Q: The target is a bacterial glycine cleavage system H protein: MKYTESHEWIDLEGSIGTVGVTDYAQKELGDIVYVELPEVGKEVNAGDEIAVLESTKAAADIYAPVSGTIIEVNEVLNDQPEEINISPMDDGWLFKIELKDKDELDQLMSQSEYLETVQ

The starting binder is an antibody Fv: VH: QVQLLESGGKLVKPGGSLRLSCAASGFTDEKYFEIWIRQAPGKGLEWISYILHDGNIKIYADSLMGRFTISRDNAKNSLYLQMNSLRTEDTAVYYCARAERIRINKIFSLYIIKHWGQGTLVTVSS VL: DIVMTQSPLSLPVTPGEPASISCRSSQSLVNSNGINLLEWYLQKPGQSPQLLIYLGSTRLSGVPDRFSGSGSGTDFTLKISRVEAEDAGVYYCMQNRQPPRTFGGGTKVEIK

A model of the two together, with the target as the first chain:
């Protein structure tokens, strides 16, 4: 599992990465009431703004951790956005991306590196 | 230059209904919440309802129990509060307010109430 | 809900003298980045509230520098270095740490 400075995680299985927000990010937002998910089939570059999480007090912009094509979104979040608070690292995943270039993962942080940035 | 102007406050009997309006002018921000906040006579401020600028999020204080409905008309740049089943405890000055999205770091933004209207008085009495 | 407690309830002040208003929250208002999610408002007589300070200590543009906010966690202070007649009114703190947003009970500043 790899992490970004903007508090996304990506978990790779083959050429497909599952992306969500870290436990730190969901705590900073508070209770999430709305999620703007990307369209399936959208092509993105690493660092592109592709989703938004809204709470009653705050918003977070979500950036693509890698370049690729959005192949799936977690449609449960349309009705149950609180899953991001309850299970940010599991059931609260946001989207799946098919990686264009696996070498981009080498630019991302390990878990221990990430935990040092949020202390 | 920016202005929020409430209207529609008046005397109503318990059980009655009333619709408040808030006209916004001079604003250029695209990301905001609009908010109804009330102040009972001699009391402090109480948040009651707010709506995201595009209407996709509407939030109510639990104490309202579905009696109030917030809405907006983007073409008129106007905010509304429909109040039903009014009670004497709803007697208050009702303010509209606007919370702007302010970036606090690279990722996160916070909604901060920067603008208030002048208020409109609702009196619920027999 | 986070309870906000202000003191004093009433504060008579001679013009030109300092004033200090305390606000205490039932829970910490600091986020993981050390940012205090507390705001101060002034409601002048016959007027609506107006924002003075947000993020614990950041003055809104146009607010005189005689107003300062300080504190962290659960204890916050608004100071007015030299009170002027136009500063009379009721001061409210408000937490923006978690919904529902909640206000303190107010501190009435009166000019003697």
């Amino acid at each position: 599992m790899k992490y970004t400075e903007s508090h996304e995680w990506i978990d790779l299985e083959g050429s497909i990465g599952t992306v969500g927000v870290t436990d730190y990010a969901q705590k900073e937002l508070g209770d999430i009431v709305y999620v703007e998910l990307p369209e399936v089939g959208k092509e993105v570059n690493a660092g592109d703004e592709i989703a938004v999480l809204e709470s009653t007090k705050a918003a977070a912009d979500i950036y693509a951790p890698v370049s690729g094509t959005i192949i799936e979104v977690n449609e449960v979040l349309n009705d149950q956005p609180e899953e991001i608070n309850i299970s940010p690292m599991d059931d609260g995943w946001l989207f799946k991306i098919e990686l264009k270039d696996k070498d981009e993962l080498d630019q991302l942080m390990s878990q221990s590196e990430y935990l040092e940035t949020v202390q | 230059q920016v202005q929020l102007l409430e209207s529609g406050g008046k005397l109503v009997k318990p059980g009655g209904s009333l619709r408040l309006s808030c006209a916004a002018s001079g604003f250029t921000d695209e990301k905001y919440f609009e908010i109804w906040i009330r102040q009972a006579p001699g009391k402090g401020l109480e948040w009651i309802s707010y709506i995201l600028h595009d209407g996709n999020i509407k939030i109510y204080a639990d104490s309202l129990m579905g009696r109030f409905t917030i809405s907006r008309d983007n073409a008129k740049n106007s905010l509304y509060l429909q109040m039903n089943s009014l009670r004497t405890e709803d007697t208050a000055v009702y303010y509209c307010a606007r919370a702007e999205r302010i970036r606090i770091n690279k990722i996160f933004s916070l909604y901060i109430i920067k603008h208030w209207g002048q208020g409109t008085l609702v009196t619920v009495s027999s | 809900d986070i309870v906000m407690t202000q003191s004093p309830l009433s504060l008579p002040v001679t013009p030109g003298e300092p004033a200090s208003i305390s606000c205490r929250s039932s829970q910490s208002l600091v986020n993981s980045n050390g940012i205090n999610l507390l705001e101060w408002y002034l409601q002048k007589p016959g007027q609506s509230p107006q924002l003075l300070i947000y993020l614990g200590s950041t003055r809104l543009s146009g607010v005189p520098d005689r107003f300062s906010g300080s504190g962290s966690g659960t204890d916050f202070t608004l100071k007015i270095s030299r009170v002027e007649a136009e500063d009379a009114g009721v001061y409210y703190c408000m937490q923006n740490r978690q919904p529902p947003r909640t206000f303190g009970g107010g501190t009435k500043v009166e000019i003697k």

How does it sit on the target?

A: All structures and binding effects here are computed predictions rather than laboratory measurements. Numbering runs sequentially along each chain, and residues without a VH or VL label are the target's.

CDR-H3 forms the core. The backbones of VH I107, VH S109 and VH Y111 hydrogen-bond to those of D61, A59 and K57, while VH R101 and VH R103 form salt bridges with E54 and D61. CDR-H2 covers V33, Y34 and T56, CDR-L1 meets Y24 and E28, and CDR-L3 reaches T56 and K57. This is our initial reference, and each new design is built from and compared with the best so far.

Q: What does F to Y at VH position 108 do?

A: Predicted affinity decreases, so phenylalanine stays. Its ring nestles among H7, E28, L29 and A60. The tyrosine design cannot be placed reliably, so a poor fit for the added hydroxyl is only a guess.

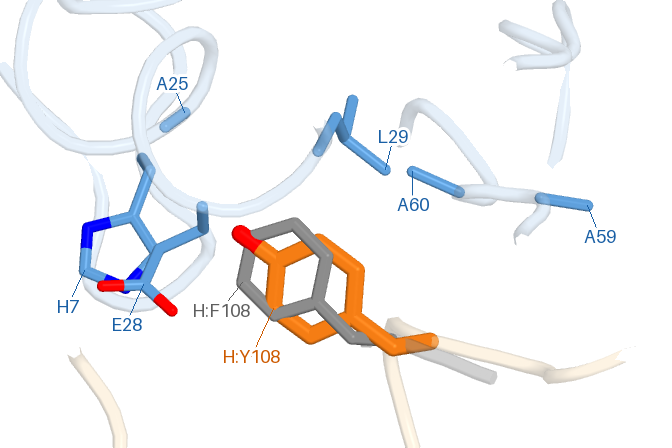
F to Y at VH position 108, with the old side chain gray, the new one orange, and target residues including H7, E28 and L29 blue. Dashes in these pictures mark polar contacts in a single prediction; the discussion ignores those that don't recur across predictions.

Q: And Y to F at VH position 50?

A: This swap is expected to help, and it enters the reference. Tyrosine only grazes T56, whereas phenylalanine rests against it. Removing the hydroxyl may let the ring settle closer to the threonine.

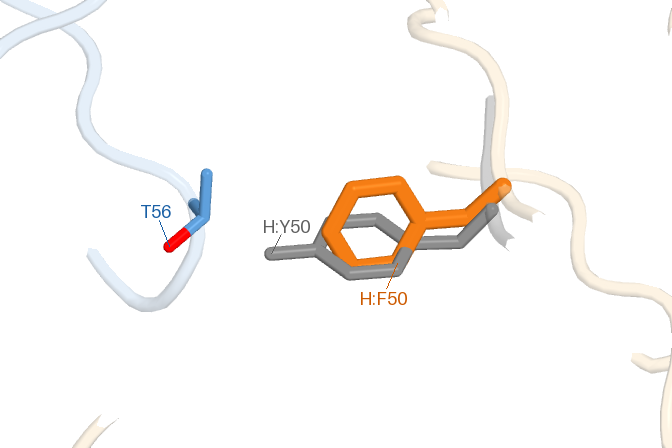
Y to F at VH position 50, with target T56.

Q: What about K to R at VH position 106?

A: Predicted affinity increases, and arginine is carried forward. Both residues lie against Y63 and hydrogen-bond to it through their backbone. Elsewhere, VH N56 loses contact with Y34, and VL N33 loses a hydrogen bond to E28. The contacts do not explain the gain.

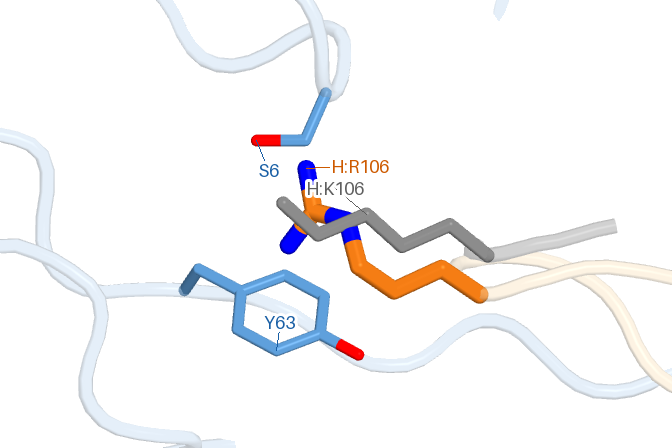
K to R at VH position 106, with target S6 and Y63.

Q: And R to G at VH position 106?

A: It underperforms badly in silico, so arginine stays. Both interactions with Y63 vanish, and new contacts elsewhere with Y34 and A60 apparently cannot compensate. Glycine may leave the loop too flexible to hold its backbone in place.

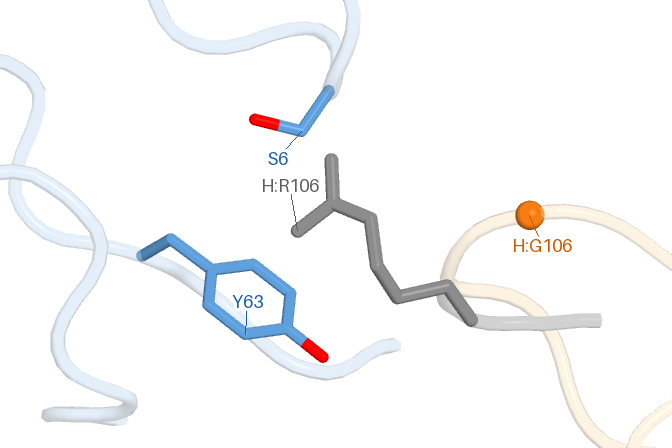
R to G at VH position 106, with target S6 and Y63.

Q: How does R to Q at VH position 103 fare?

A: It is predicted to diminish binding sharply and is dropped. Arginine forms a salt bridge with D61, while the shorter, neutral glutamine finds no lasting partner. That suggests this charge pair is an important anchor.

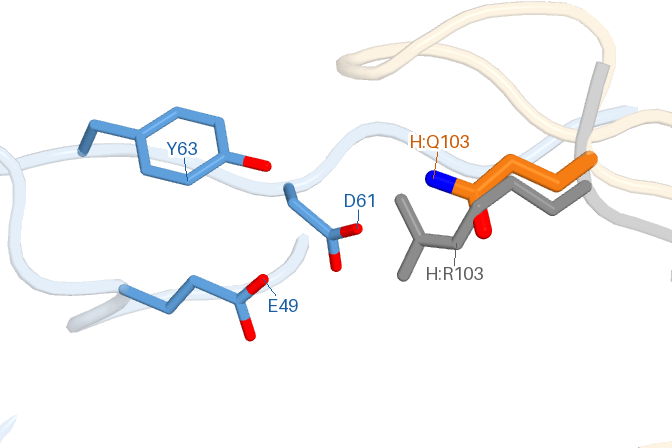
R to Q at VH position 103, with target E49, D61 and Y63.

Q: What about I to L at VH position 59, Y to L at VH position 111 and N to R at VL position 96 together?

A: Predicted affinity decreases steeply, and the reference stands. VH Y111 hydrogen-bonds to E54 and leans on K57 and A58, while the other two original residues only skim the target. Leucine's side chain cannot make that bond, and arginine might repel K57. However, the new complex is too uncertain to interpret, and no single swap can be blamed.

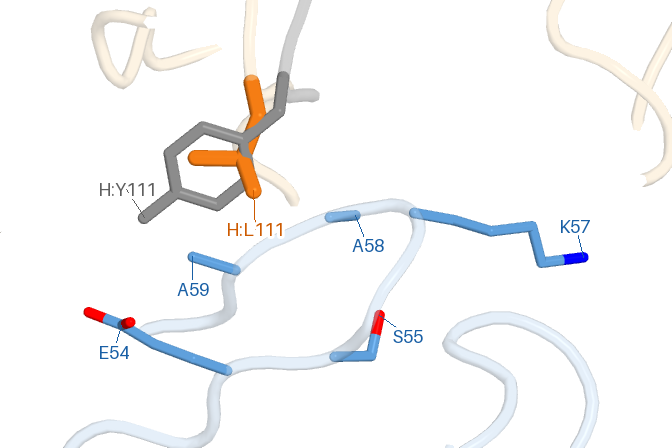
Y to L at VH position 111, with target E54, K57 and A58.

Q: What happens with I to W at VH position 107?

A: It is predicted to boost binding and joins the reference. In place of isoleucine's contact with S6, tryptophan spreads across S6, H7, A25, E28 and A60. It also hydrogen-bonds to H7 and keeps the backbone bond to D61. The broad ring seems to fill this patch better, although VH F108 trades H7 and A60 for A58, which VH L110 leaves.

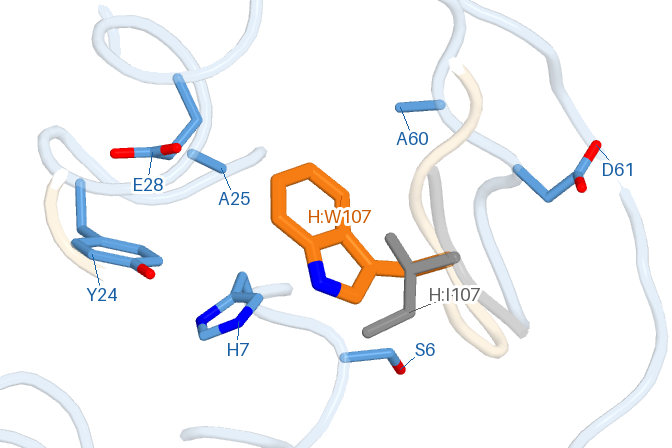
I to W at VH position 107, with target S6, H7, A25, E28 and A60.

Q: And I to V at VH position 57 with N to S at VL position 33?

A: The pair outperforms the reference in silico, and both are kept. Valine preserves the contact with V33, serine preserves the hydrogen bond to Y24, and VH D54 now meets Y34. Smaller side chains may allow a closer fit, but their contributions cannot be separated.

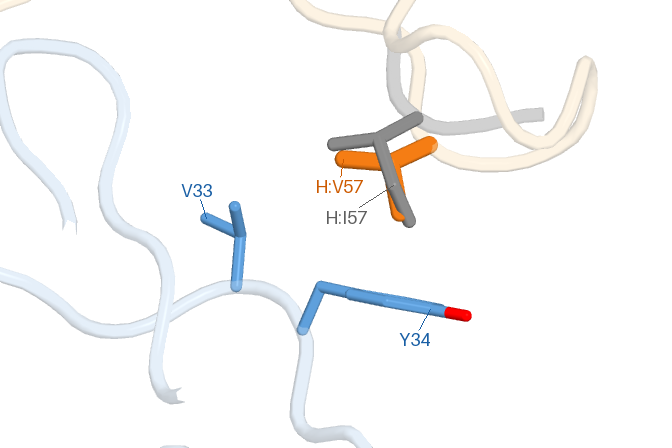
I to V at VH position 57, with target V33 and Y34.

Q: What does W to S at VH position 107 do?

A: It is expected to hurt, so tryptophan remains. Serine retains the backbone bond to D61 and adds a hydrogen bond to the S6 backbone, but gives up the ring's wide coverage and its bond to H7. A small polar group appears to be a poor substitute here.

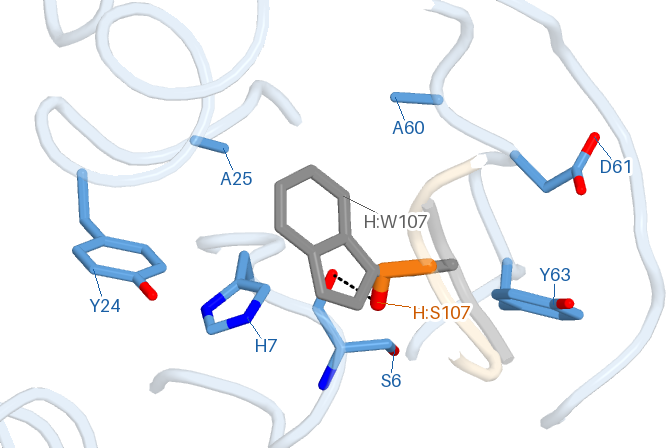
W to S at VH position 107, with target S6, H7 and D61.

Q: How about R to S at VH position 106?

A: Predicted affinity is essentially unchanged, and arginine stays. Serine no longer lies against Y63 but keeps the backbone hydrogen bond to it. Since glycine loses both, that bond may matter more than side-chain length or charge.

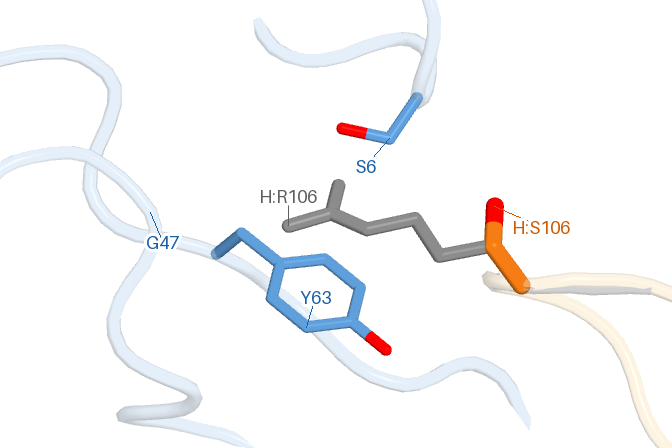
R to S at VH position 106, with target S6, G47 and Y63.

Q: And S to I at VL position 32?

A: The design ties with the reference in silico and is not adopted. Isoleucine keeps the backbone bond to E28 but exchanges serine's side-chain hydrogen bond for close contact with Y24 and E28, plausibly an even trade.

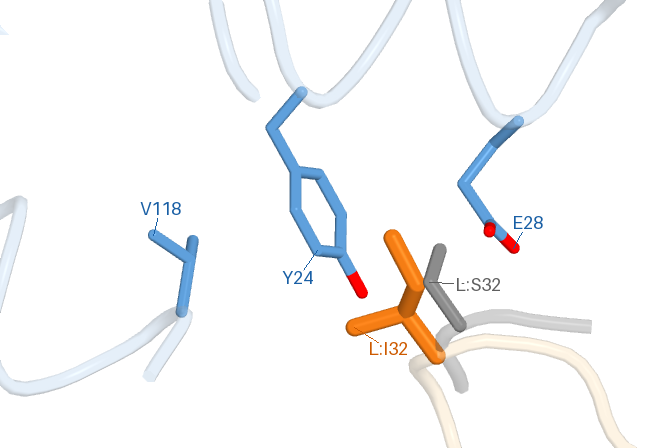
S to I at VL position 32, with target Y24 and E28.

Q: What comes of R to F at VH position 106, N to D at VL position 96 and P to K at VL position 99?

A: Together they are predicted to diminish binding, so none is kept. VH F106 maintains both Y63 interactions and adds E5 and S6, VL D96 sits more firmly against K57, and VL K99 brushes D31 where proline brushed T56. Elsewhere, VH H53 loses a hydrogen bond to E54, and VH N56 replaces VH D54 against Y34. Those shifts may contribute, but the responsible swap is unclear.

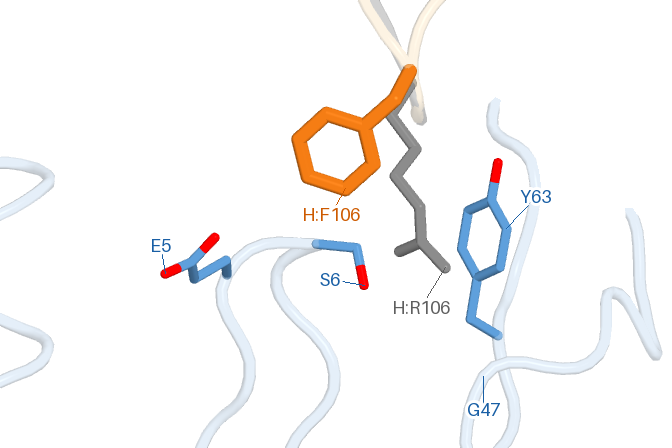
R to F at VH position 106, with target E5, S6 and Y63.

Q: What about K to R at VH position 31, F to N at VH position 108 and S to N at VL position 32?

A: This combination underperforms in silico and is set aside. VH R31 adds a salt bridge with E54 to the one with E36, and VL N32 gains contact with Y24 and E28. But VH N108 hardly reaches E28, L29 and A58, which phenylalanine covers. Losing that nonpolar ring may outweigh the gains, though this design does not isolate it.

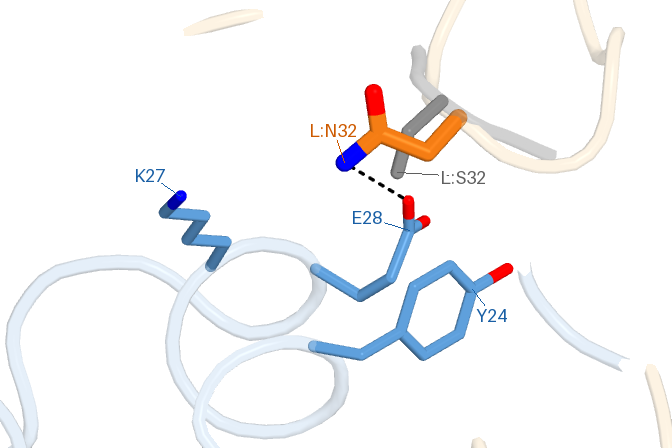
S to N at VL position 32, with target Y24, K27 and E28.

Q: And E to K at VH position 30, F to W at VH position 33 and R to F at VL position 97?

A: Predicted affinity increases, and all three enter the reference. Where VH F33 meets only T56, tryptophan also covers V33 and S55 and hydrogen-bonds to the S55 backbone. VL F97 keeps the backbone bond to K57 while removing a positive charge beside that lysine. VH position 30 has no persistent target contact either way. Fuller packing and less repulsion are both plausible causes, but the credit belongs to the group.

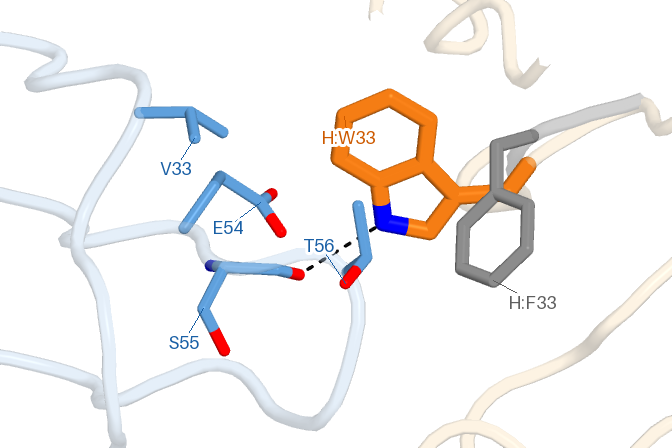
F to W at VH position 33, with target V33, S55 and T56.

Q: What does L to Y at VL position 37 do?

A: It is expected to make little difference, so leucine stays. Leucine only skims K57, whereas tyrosine presses against it and hydrogen-bonds to E28. VL S32 loses contact with Y24, which may offset that gain.

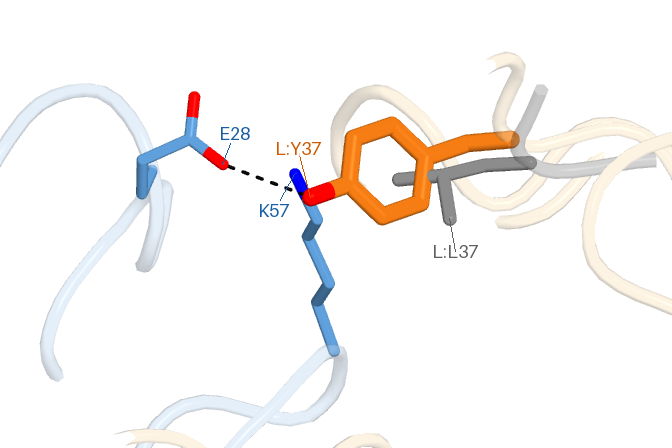
L to Y at VL position 37, with target E28 and K57.

Q: How about K to Y at VH position 31 with S to I at VL position 32?

A: Predicted binding stays about level, and the reference holds. VH Y31 turns a faint contact with E36 into a hydrogen bond and meets V52, while VL I32 extends from Y24 to K27 and E28. Other contacts form too, but VH I59 leaves V33 and VH L110 leaves K57, so the changes may cancel.

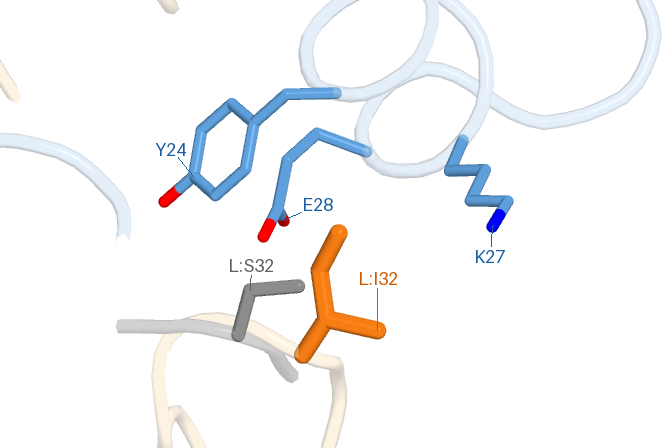
S to I at VL position 32, with target Y24, K27 and E28.

Q: Which design is best overall?

A: This one, which far outperforms the start in silico and has a confidently modelled interface: VH: QVQLLESGGKLVKPGGSLRLSCAASGFTDKKYWEIWIRQAPGKGLEWISFILHDGNVKIYADSLMGRFTISRDNAKNSLYLQMNSLRTEDTAVYYCARAERIRINRWFSLYIIKHWGQGTLVTVSS VL: DIVMTQSPLSLPVTPGEPASISCRSSQSLVNSSGINLLEWYLQKPGQSPQLLIYLGSTRLSGVPDRFSGSGSGTDFTLKISRVEAEDAGVYYCMQNFQPPRTFGGGTKVEIK

In VH it carries E to K at position 30, F to W at position 33, Y to F at position 50, I to V at position 57, K to R at position 106 and I to W at position 107. In VL it carries N to S at position 33 and R to F at position 97.

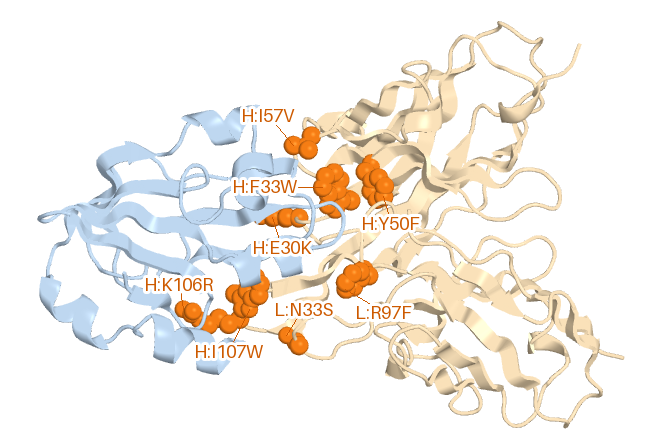
The final complex, with the target pale blue, the binder pale orange and the swapped side chains as orange spheres.

Q: So what does this target want from a binder?

A: The predictions favor a CDR-H3 that pairs its backbone with K57, A59 and D61, with arginines at VH positions 101 and 103 facing acidic E54 and D61. Aromatic rings supply much of the fit: tryptophan at VH position 107, phenylalanine at VH positions 50 and 108 and, on evidence from combined swaps only, tryptophan at VH position 33 and tyrosine at VH position 111. VH position 106 accepts arginine or serine, both keeping the backbone bond to Y63, while VL positions 32 and 37 show some tolerance.

The predictions argue against glycine at VH position 106, losing the charge at VH position 103, shrinking VH W107, adding polarity at VH position 108 and, more tentatively, placing positive charge beside the target's K57.